# Side Chain by Side Chain: A Minibinder for a Sel1 Repeat Protein

Our target was a Sel1 repeat-containing protein from Luteibacter.

Target sequence: MRHRLSSAAWLWLLLPLPAMATPCTSSSPTTAEIISQGLGAPSVPIERRRELTDKLLCSALAGNVESQEVAGLLYYAGPARHGNVLPRDLSRARRLLTAAANRGRRHAMHVLAELELLDGHAYEAALWTRVEHELHGSGHSPTNTLQRRIEAGVSPDQRLDRDVALKVQTIREAMLTDITPSS

Starting binder sequence: MISPEEEREAARKIMEFLLKIYRAVKEIVRETGSPEAQKALNILKFILLFYFPEFEEEIEKVINE

Backbone model:
Amino acid sequence: MRHRLSSAAWLWLLLPLPAMATPCTSSSPTTAEIISQGLGAPSVPIERRRELTDKLLCSALAGNVESQEVAGLLYYAGPARHGNVLPRDLSRARRLLTAAANRGRRHAMHVLAELELLDGHAYEAALWTRVEHELHGSGHSPTNTLQRRIEAGVSPDQRLDRDVALKVQTIREAMLTDITPSS
Amino acid sequence: MISPEEEREAARKIMEFLLKIYRAVKEIVRETGSPEAQKALNILKFILLFYFPEFEEEIEKVINE
């Protein structure tokens, strides 16, 4: 059959079609809408939960910071949380939570600090709890007990103070760019 | 410095308050079938399960009633 060469010409046009060419566009539902539709809800059929999770992951890959935070929480929790279809994957959780934390997401900072403490990374845990406090801990009761537990295991030093200040400044600049995206 | 027991008790009070709201919204869903109430219920459930993991057994008992 004479399909060897002409098939190659047609196949190039079909192969670039991204198998992942799902539209991760601005028309995708918001993170809150995905959650409200039953993300992680055991009473929602598993096929629907998988669909919602796929939308969440697509949004996170497209850079949506809220979706990065929530996807990171799902990978951190794993299937021990009934209704969650993602495996426990601390490597993926760390990457997603770090991305979200670097763009100012408070809950990402909190869970990332807990994750780093779990992995024995006391310095990184102390860094993120301090950063969370500096950016978001202006409430009437500064009772971030996770921060206090982590700092009890890490002696204060000038390096941590400088690293916290630099990270806080970097995150504030990133948050400002997200609000006013001028190139 | 807050002890671990004091931290847990403060978190418990917040969690119990959210469970009261959850039960009230669940009843509204049962009585009316409101899609908006169901969306709120899903958000409360997510918050309870992912922000209060230390009370998972108590929370799941209520959610599965």
């Amino acid at each position: 059959m004479r399909h060897r060469l002409s098939s190659a010409a047609w196949l190039w046009l079909l192969l670039p079609l991204p198998a992942m060419a799902t539209p991760c566009t601005s028309s995708s539902p918001t993170t809150a809408e995905i959650i409200s539709q039953g993300l992680g809800a055991p009473s929602v059929p598993i096929e629907r939960r998988r669909e919602l999770t796929d939308k969440l992951l697509c949004s996170a890959l497209a850079g949506n910071v809220e979706s990065q935070e929530v996807a990171g929480l799902l990978y951190y929790a794993g299937p021990a949380r009934h209704g969650n279809v993602l495996p426990r994957d601390l490597s993926r959780a760390r990457r997603l939570l770090t991305a979200a934390a670097n763009r100012g997401r408070r809950h990402a900072m909190h869970v990332l600090a807990e994750l780093e403490l779990l992995d024995g990374h006391a310095y990184e845990a102390a860094l993120w709890t301090r950063v969370e406090h500096e950016l978001h801990g202006s409430g009437h009761s500064p009772t971030n007990t996770l921060q206090r537990r982590i700092e009890a295991g890490v002696s204060p030093d000038q390096r941590l103070d400088r690293d916290v200040a630099l990270k806080v400044q970097t995150i504030r600049e990133a948050m400002l760019t997200d609000i006013t995206p001028s190139s | 410095m807050i002890s671990p027991e004091e931290e847990r008790e403060a978190a418990r009070k917040i969690m119990e308050f959210l469970l009261k709201i959850y039960r009230a919204v669940k009843e509204i869903v049962r009585e009316t079938g409101s899609p908006e109430a169901q969306k709120a219920l899903n958000i409360l459930k997510f918050i309870l399960l992912f922000y209060f993991p230390e009370f998972e057994e108590e929370i799941e008992k209520v959610i599965n009633e």

All structures and binding outcomes here were predicted by computer, not measured.

## 1. M1→F/Y51→I

We begin with M1→F/Y51→I, which was predicted to destabilize the complex. Binder M1, in a loop, had made no lasting contact, while Y51 on helix 2 had rested against target H107. The new design could not be placed reliably. Losing an aromatic ring beside the histidine was a plausible cause, although the two replacements were not separated. The starting binder remained the parent sequence, the one to beat.

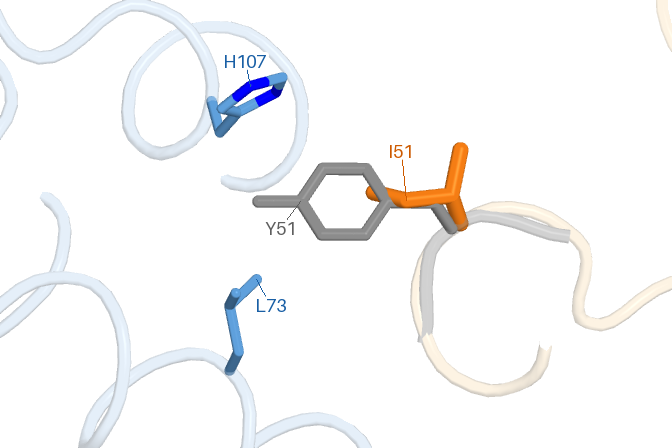
Y51→I is overlaid on the parent's pose near target L73 and H107, with the old side chain gray, the new one orange and target residues blue. These views use one predicted model apiece and draw its polar contacts as dashes; the text counts only contacts that most of the models share.

## 2. I2→G/F50→Y

I2→G/F50→Y was predicted to stabilize the complex. In the binder's opening loop, I2 had lacked a steady partner, and glycine just brushed target N144. On helix 2, tyrosine lay against target L74, A77 and R81, as phenylalanine had. It kept the ring and added a hydroxyl, but such similar contacts did not explain the gain. Both replacements entered the parent sequence.

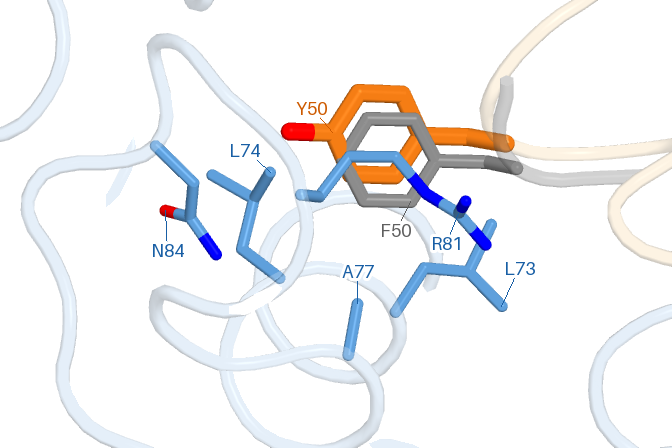
F50→Y is shown among target L73, L74, A77, R81 and N84.

## 3. M1→H/E56→W

With M1→H/E56→W, the prediction was a less stable complex, so neither replacement was kept. Binder M1 had by now settled against target N144, and E56 on helix 3 had formed a salt bridge with target R81. No dependable binding mode emerged afterward. Tryptophan offered the arginine no negative charge, which may have contributed.

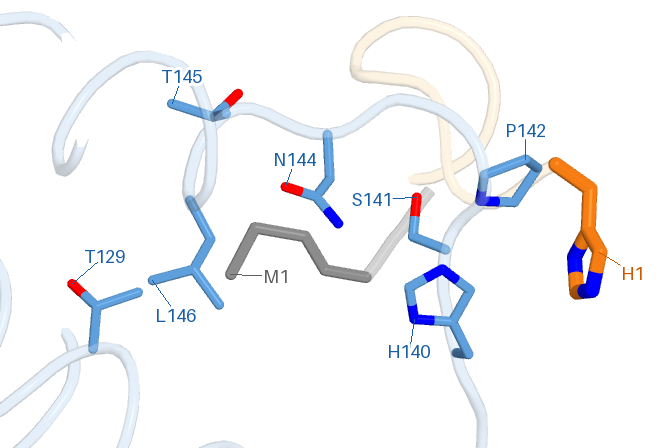
M1→H is overlaid on the parent's pose near target H140, P142, N144 and T145.

## 4. E7→D

E7→D left predicted stability essentially unchanged. On binder helix 1, glutamate had grazed target T145, whereas aspartate leaned on N144. The side chain lost a carbon but kept its charge, apparently trading one minor contact for another. The parent sequence retained E7.

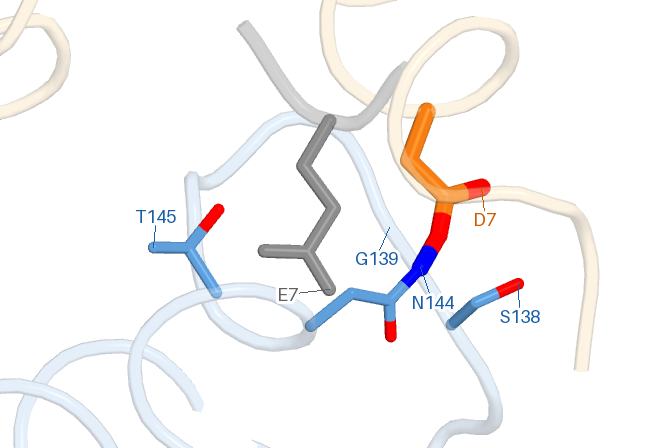
E7→D appears with target S138, G139, N144 and T145.

## 5. Y50→E

Y50→E was predicted to destabilize the complex severely and was discarded. You might have expected glutamate to pair with target R81, but the design found no convincing position. Binder Y50 had also covered target L74 and A77, and that nonpolar surface probably suited a broad ring much better than a carboxylate, which is costly to remove from water.

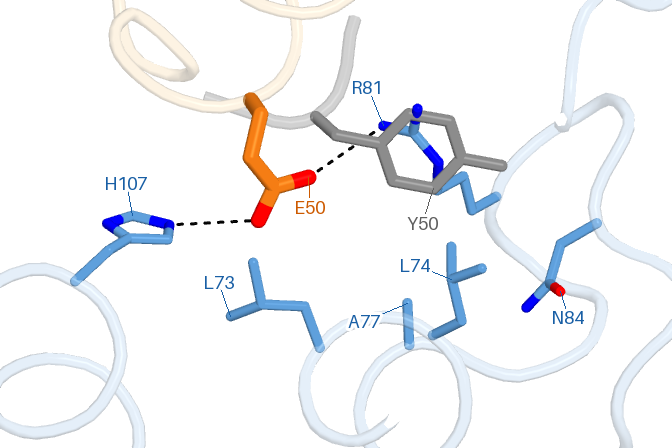
Y50→E is drawn beside target L73, L74, A77, R81 and H107.

## 6. M1→F/E56→R

Next came M1→F/E56→R, with a large predicted destabilization. Binder M1 had touched target N144 and E56 had paired with target R81; afterward, the binder's placement was uncertain. Putting one positive charge opposite another was a likely penalty, though the loop replacement could have mattered too. The parent sequence stood.

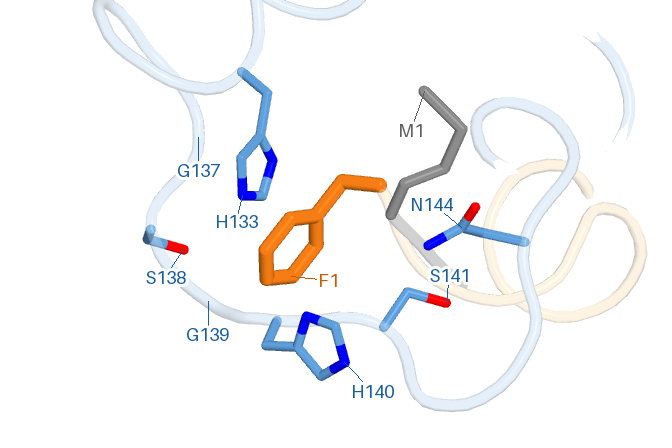
M1→F is overlaid on the parent's pose near target H133, S138, H140 and N144.

## 7. F46→I/Y50→I

F46→I/Y50→I was predicted to destabilize the complex greatly and went no further. On binder helix 2, F46 had nestled among target I35, L39, V70 and L74, with Y50 one turn along. The new contacts could not be assigned with confidence. Isoleucine is also hydrophobic, so greasiness alone seemed insufficient: at least one position probably needed the reach or flat face of a ring.

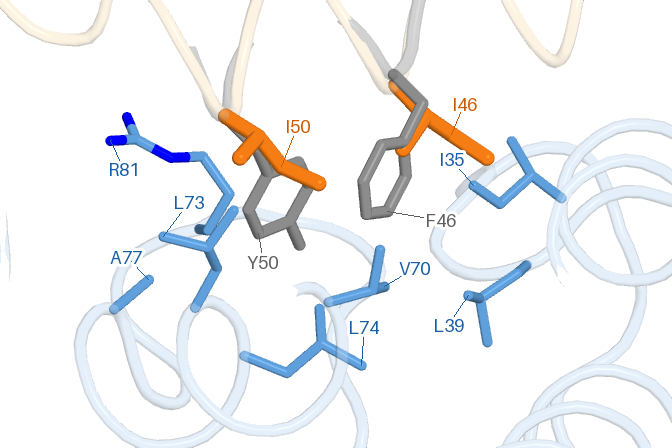
F46→I/Y50→I is overlaid on the parent's pose among target I35, L39, V70, L74, A77 and R81.

## 8. N42→L

For N42→L, predicted stability fell sharply. The asparagine, on binder helix 2, had sat against target S36 and hydrogen-bonded to its backbone. Leucine is similar in size, but its side chain cannot make that bond, which may explain why no reliable arrangement was found. N42 stayed.

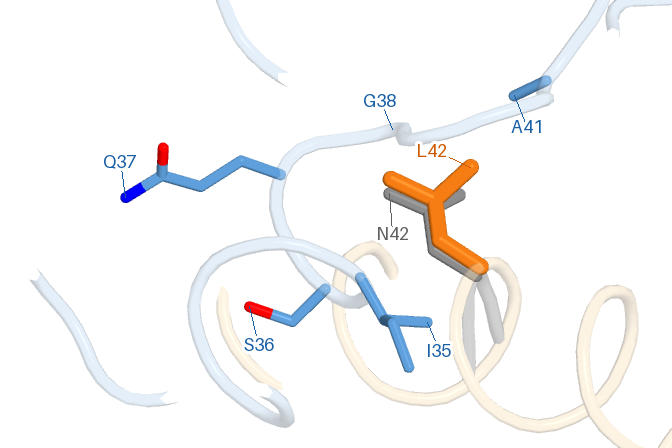
N42→L is overlaid on the parent's pose beside target I35, S36, Q37 and G38.

## 9. L49→V

L49→V was predicted to stabilize the complex and joined the parent sequence. On binder helix 2, L49 had made a backbone hydrogen bond to target R81, whereas valine only skimmed that residue. The contacts therefore did not account for the improvement. Perhaps the smaller side chain let its neighbors settle better, but that was only a guess.

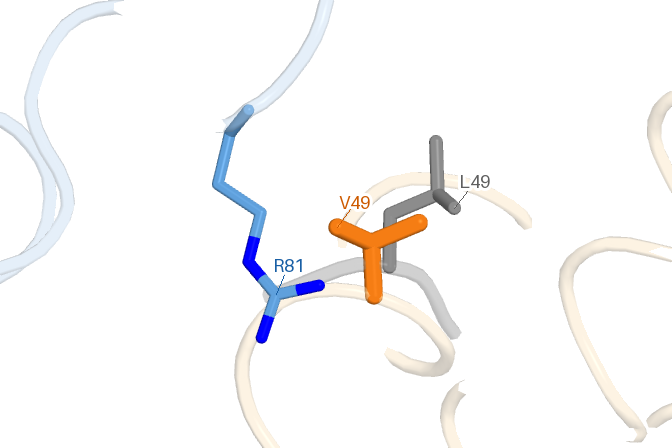
L49→V is shown next to target R81.

## 10. Y51→T

A strong destabilization was predicted for Y51→T. In the parent sequence, binder Y51 had lain against target L73 and H107 and hydrogen-bonded to E69. With threonine, the docking became doubtful. Both side chains carry a hydroxyl, but threonine was presumably too short to reach the glutamate, and it had no ring to cover the other two residues. Tyrosine was retained.

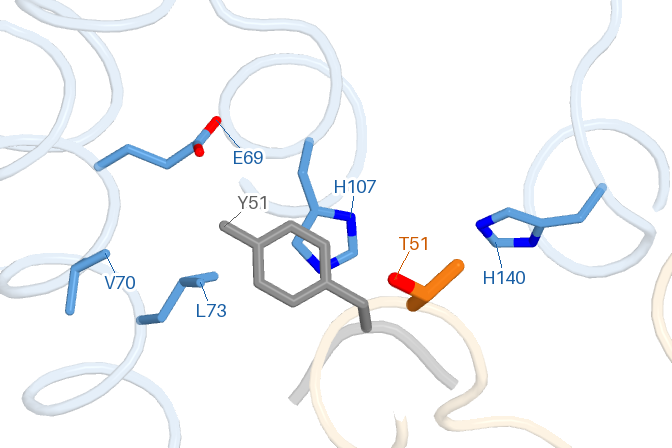
Y51→T is overlaid on the parent's pose near target E69, L73 and H107.

## 11. E56→Q/E60→S

The pair E56→Q/E60→S was predicted to destabilize the complex markedly and was dropped. Binder E56 had held the salt bridge to target R81, while E60 had no regular partner. The design yielded no trustworthy geometry. Glutamine preserved the shape of E56 without its charge, pointing toward the salt bridge, although removing the second acid may also have counted.

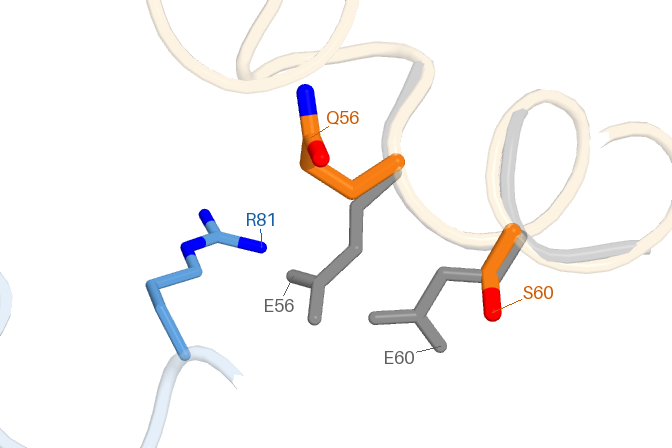
E56→Q/E60→S is overlaid on the parent's pose with target R81.

## 12. E7→S/K39→S

E7→S/K39→S made the modelled complex far less stable, leaving the parent sequence as it was. Binder E7 had rested on target S138, and K39, on helix 2, on target S36. Where the serines sat was unclear. They may have been too short to maintain those contacts, and serine also favors helices less, but neither replacement could be blamed alone.

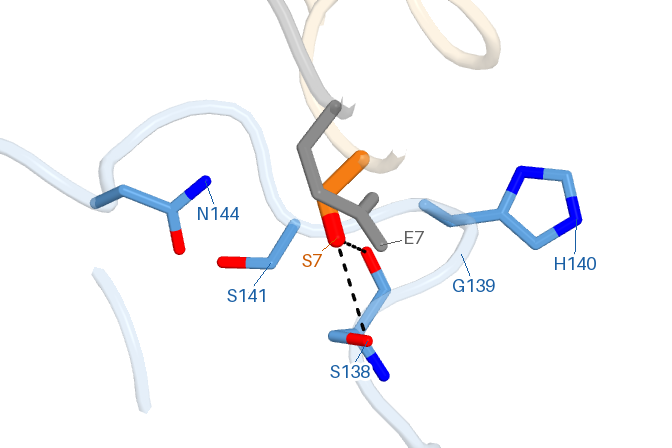
E7→S appears beside target S138, G139, H140, S141 and N144.

## 13. Y51→R/E56→D

Y51→R/E56→D was predicted to destabilize the complex heavily and was set aside. Binder Y51 had engaged target E69, L73 and H107, and E56 had engaged R81. On paper the new charges complemented E69 and R81, yet no well-defined complex resulted. The likely lesson was that length and shape mattered as well as charge, at one or both sites.

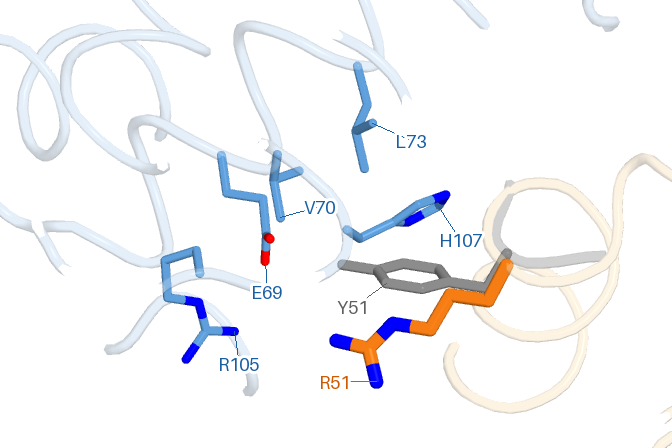
Y51→R is drawn with target E69, V70, L73, R105 and H107.

## 14. G2→Y/E7→D

G2→Y/E7→D was predicted to stabilize the complex, and both replacements were carried forward. Binder G2 had lacked a consistent contact, whereas tyrosine reached target H133 and Q147. Binder E7 had leaned on target S138, while aspartate lightly touched S138, G139 and T143. Recall that E7→D alone had been neutral. That suggested the new ring supplied the gain, though the earlier comparison used a different parent sequence.

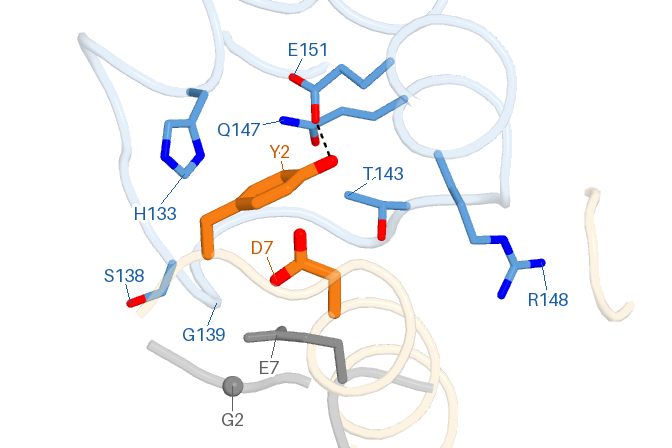
G2→Y/E7→D is shown with target H133, S138, G139, T143 and Q147.

## 15. K45→R

K45→R was predicted to stabilize the complex greatly, and this design became the parent sequence. On binder helix 2, lysine had scarcely reached target P42. Arginine lay against that proline and hydrogen-bonded to the backbones of target G40 and H82. Since the charge was unchanged, the benefit probably came from its broad guanidinium group, which can donate hydrogen bonds in several directions. The binder also shifted, bringing its N42 against target G38 and its Y50 against target L73.

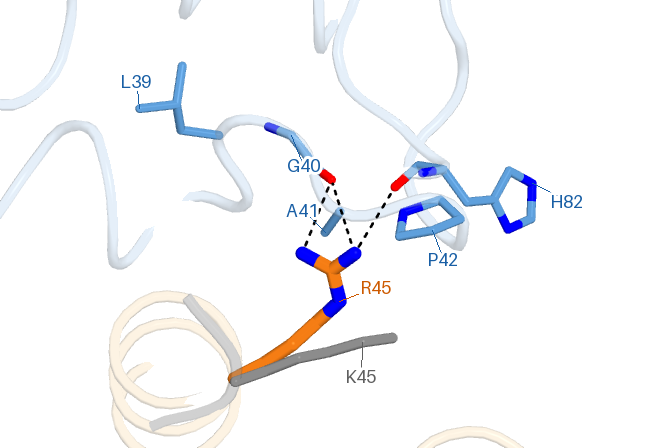
K45→R appears among target L39, G40, A41, P42 and H82.

## What the predictions favored

The best design overall was design 15, which carried I2→Y/E7→D/K45→R/L49→V/F50→Y and was predicted to form a far more stable complex than the starting binder.

Final binder sequence: MYSPEEDREAARKIMEFLLKIYRAVKEIVRETGSPEAQKALNILRFILVYYFPEFEEEIEKVINE

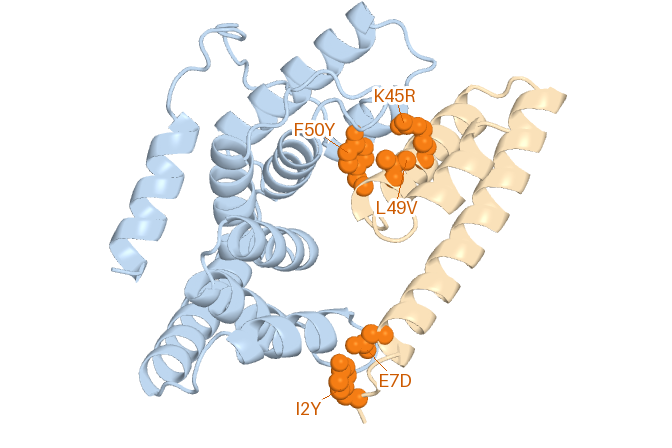
The whole final complex is shown with the target pale blue, the binder pale orange and side chains that differ from the start as orange spheres.

So what did this target want? In the confidently modelled final interface, binder helix 2 did most of the work, and the predictions favored aromatic rings at its core. F46 covered target I35, L39, V70 and L74, although it was never replaced alone. Y50 covered target L73, L74, A77 and R81, and Y51 combined contact with L73 and H107 with a hydrogen bond to E69.

Around those rings, the predictions favored side chains able to bond to the target's backbone: asparagine at binder position 42 and arginine at 45. They preferred valine to leucine at 49 and supported keeping glutamate at 56, both facing target R81, though E56 was only ever changed alongside another residue. Binder K39 and I43 completed the contact around target S36.

They argued against shrinking or charging the aromatic positions, making position 42 nonpolar, and, less certainly, neutralizing, reversing or shortening the acid opposite target R81.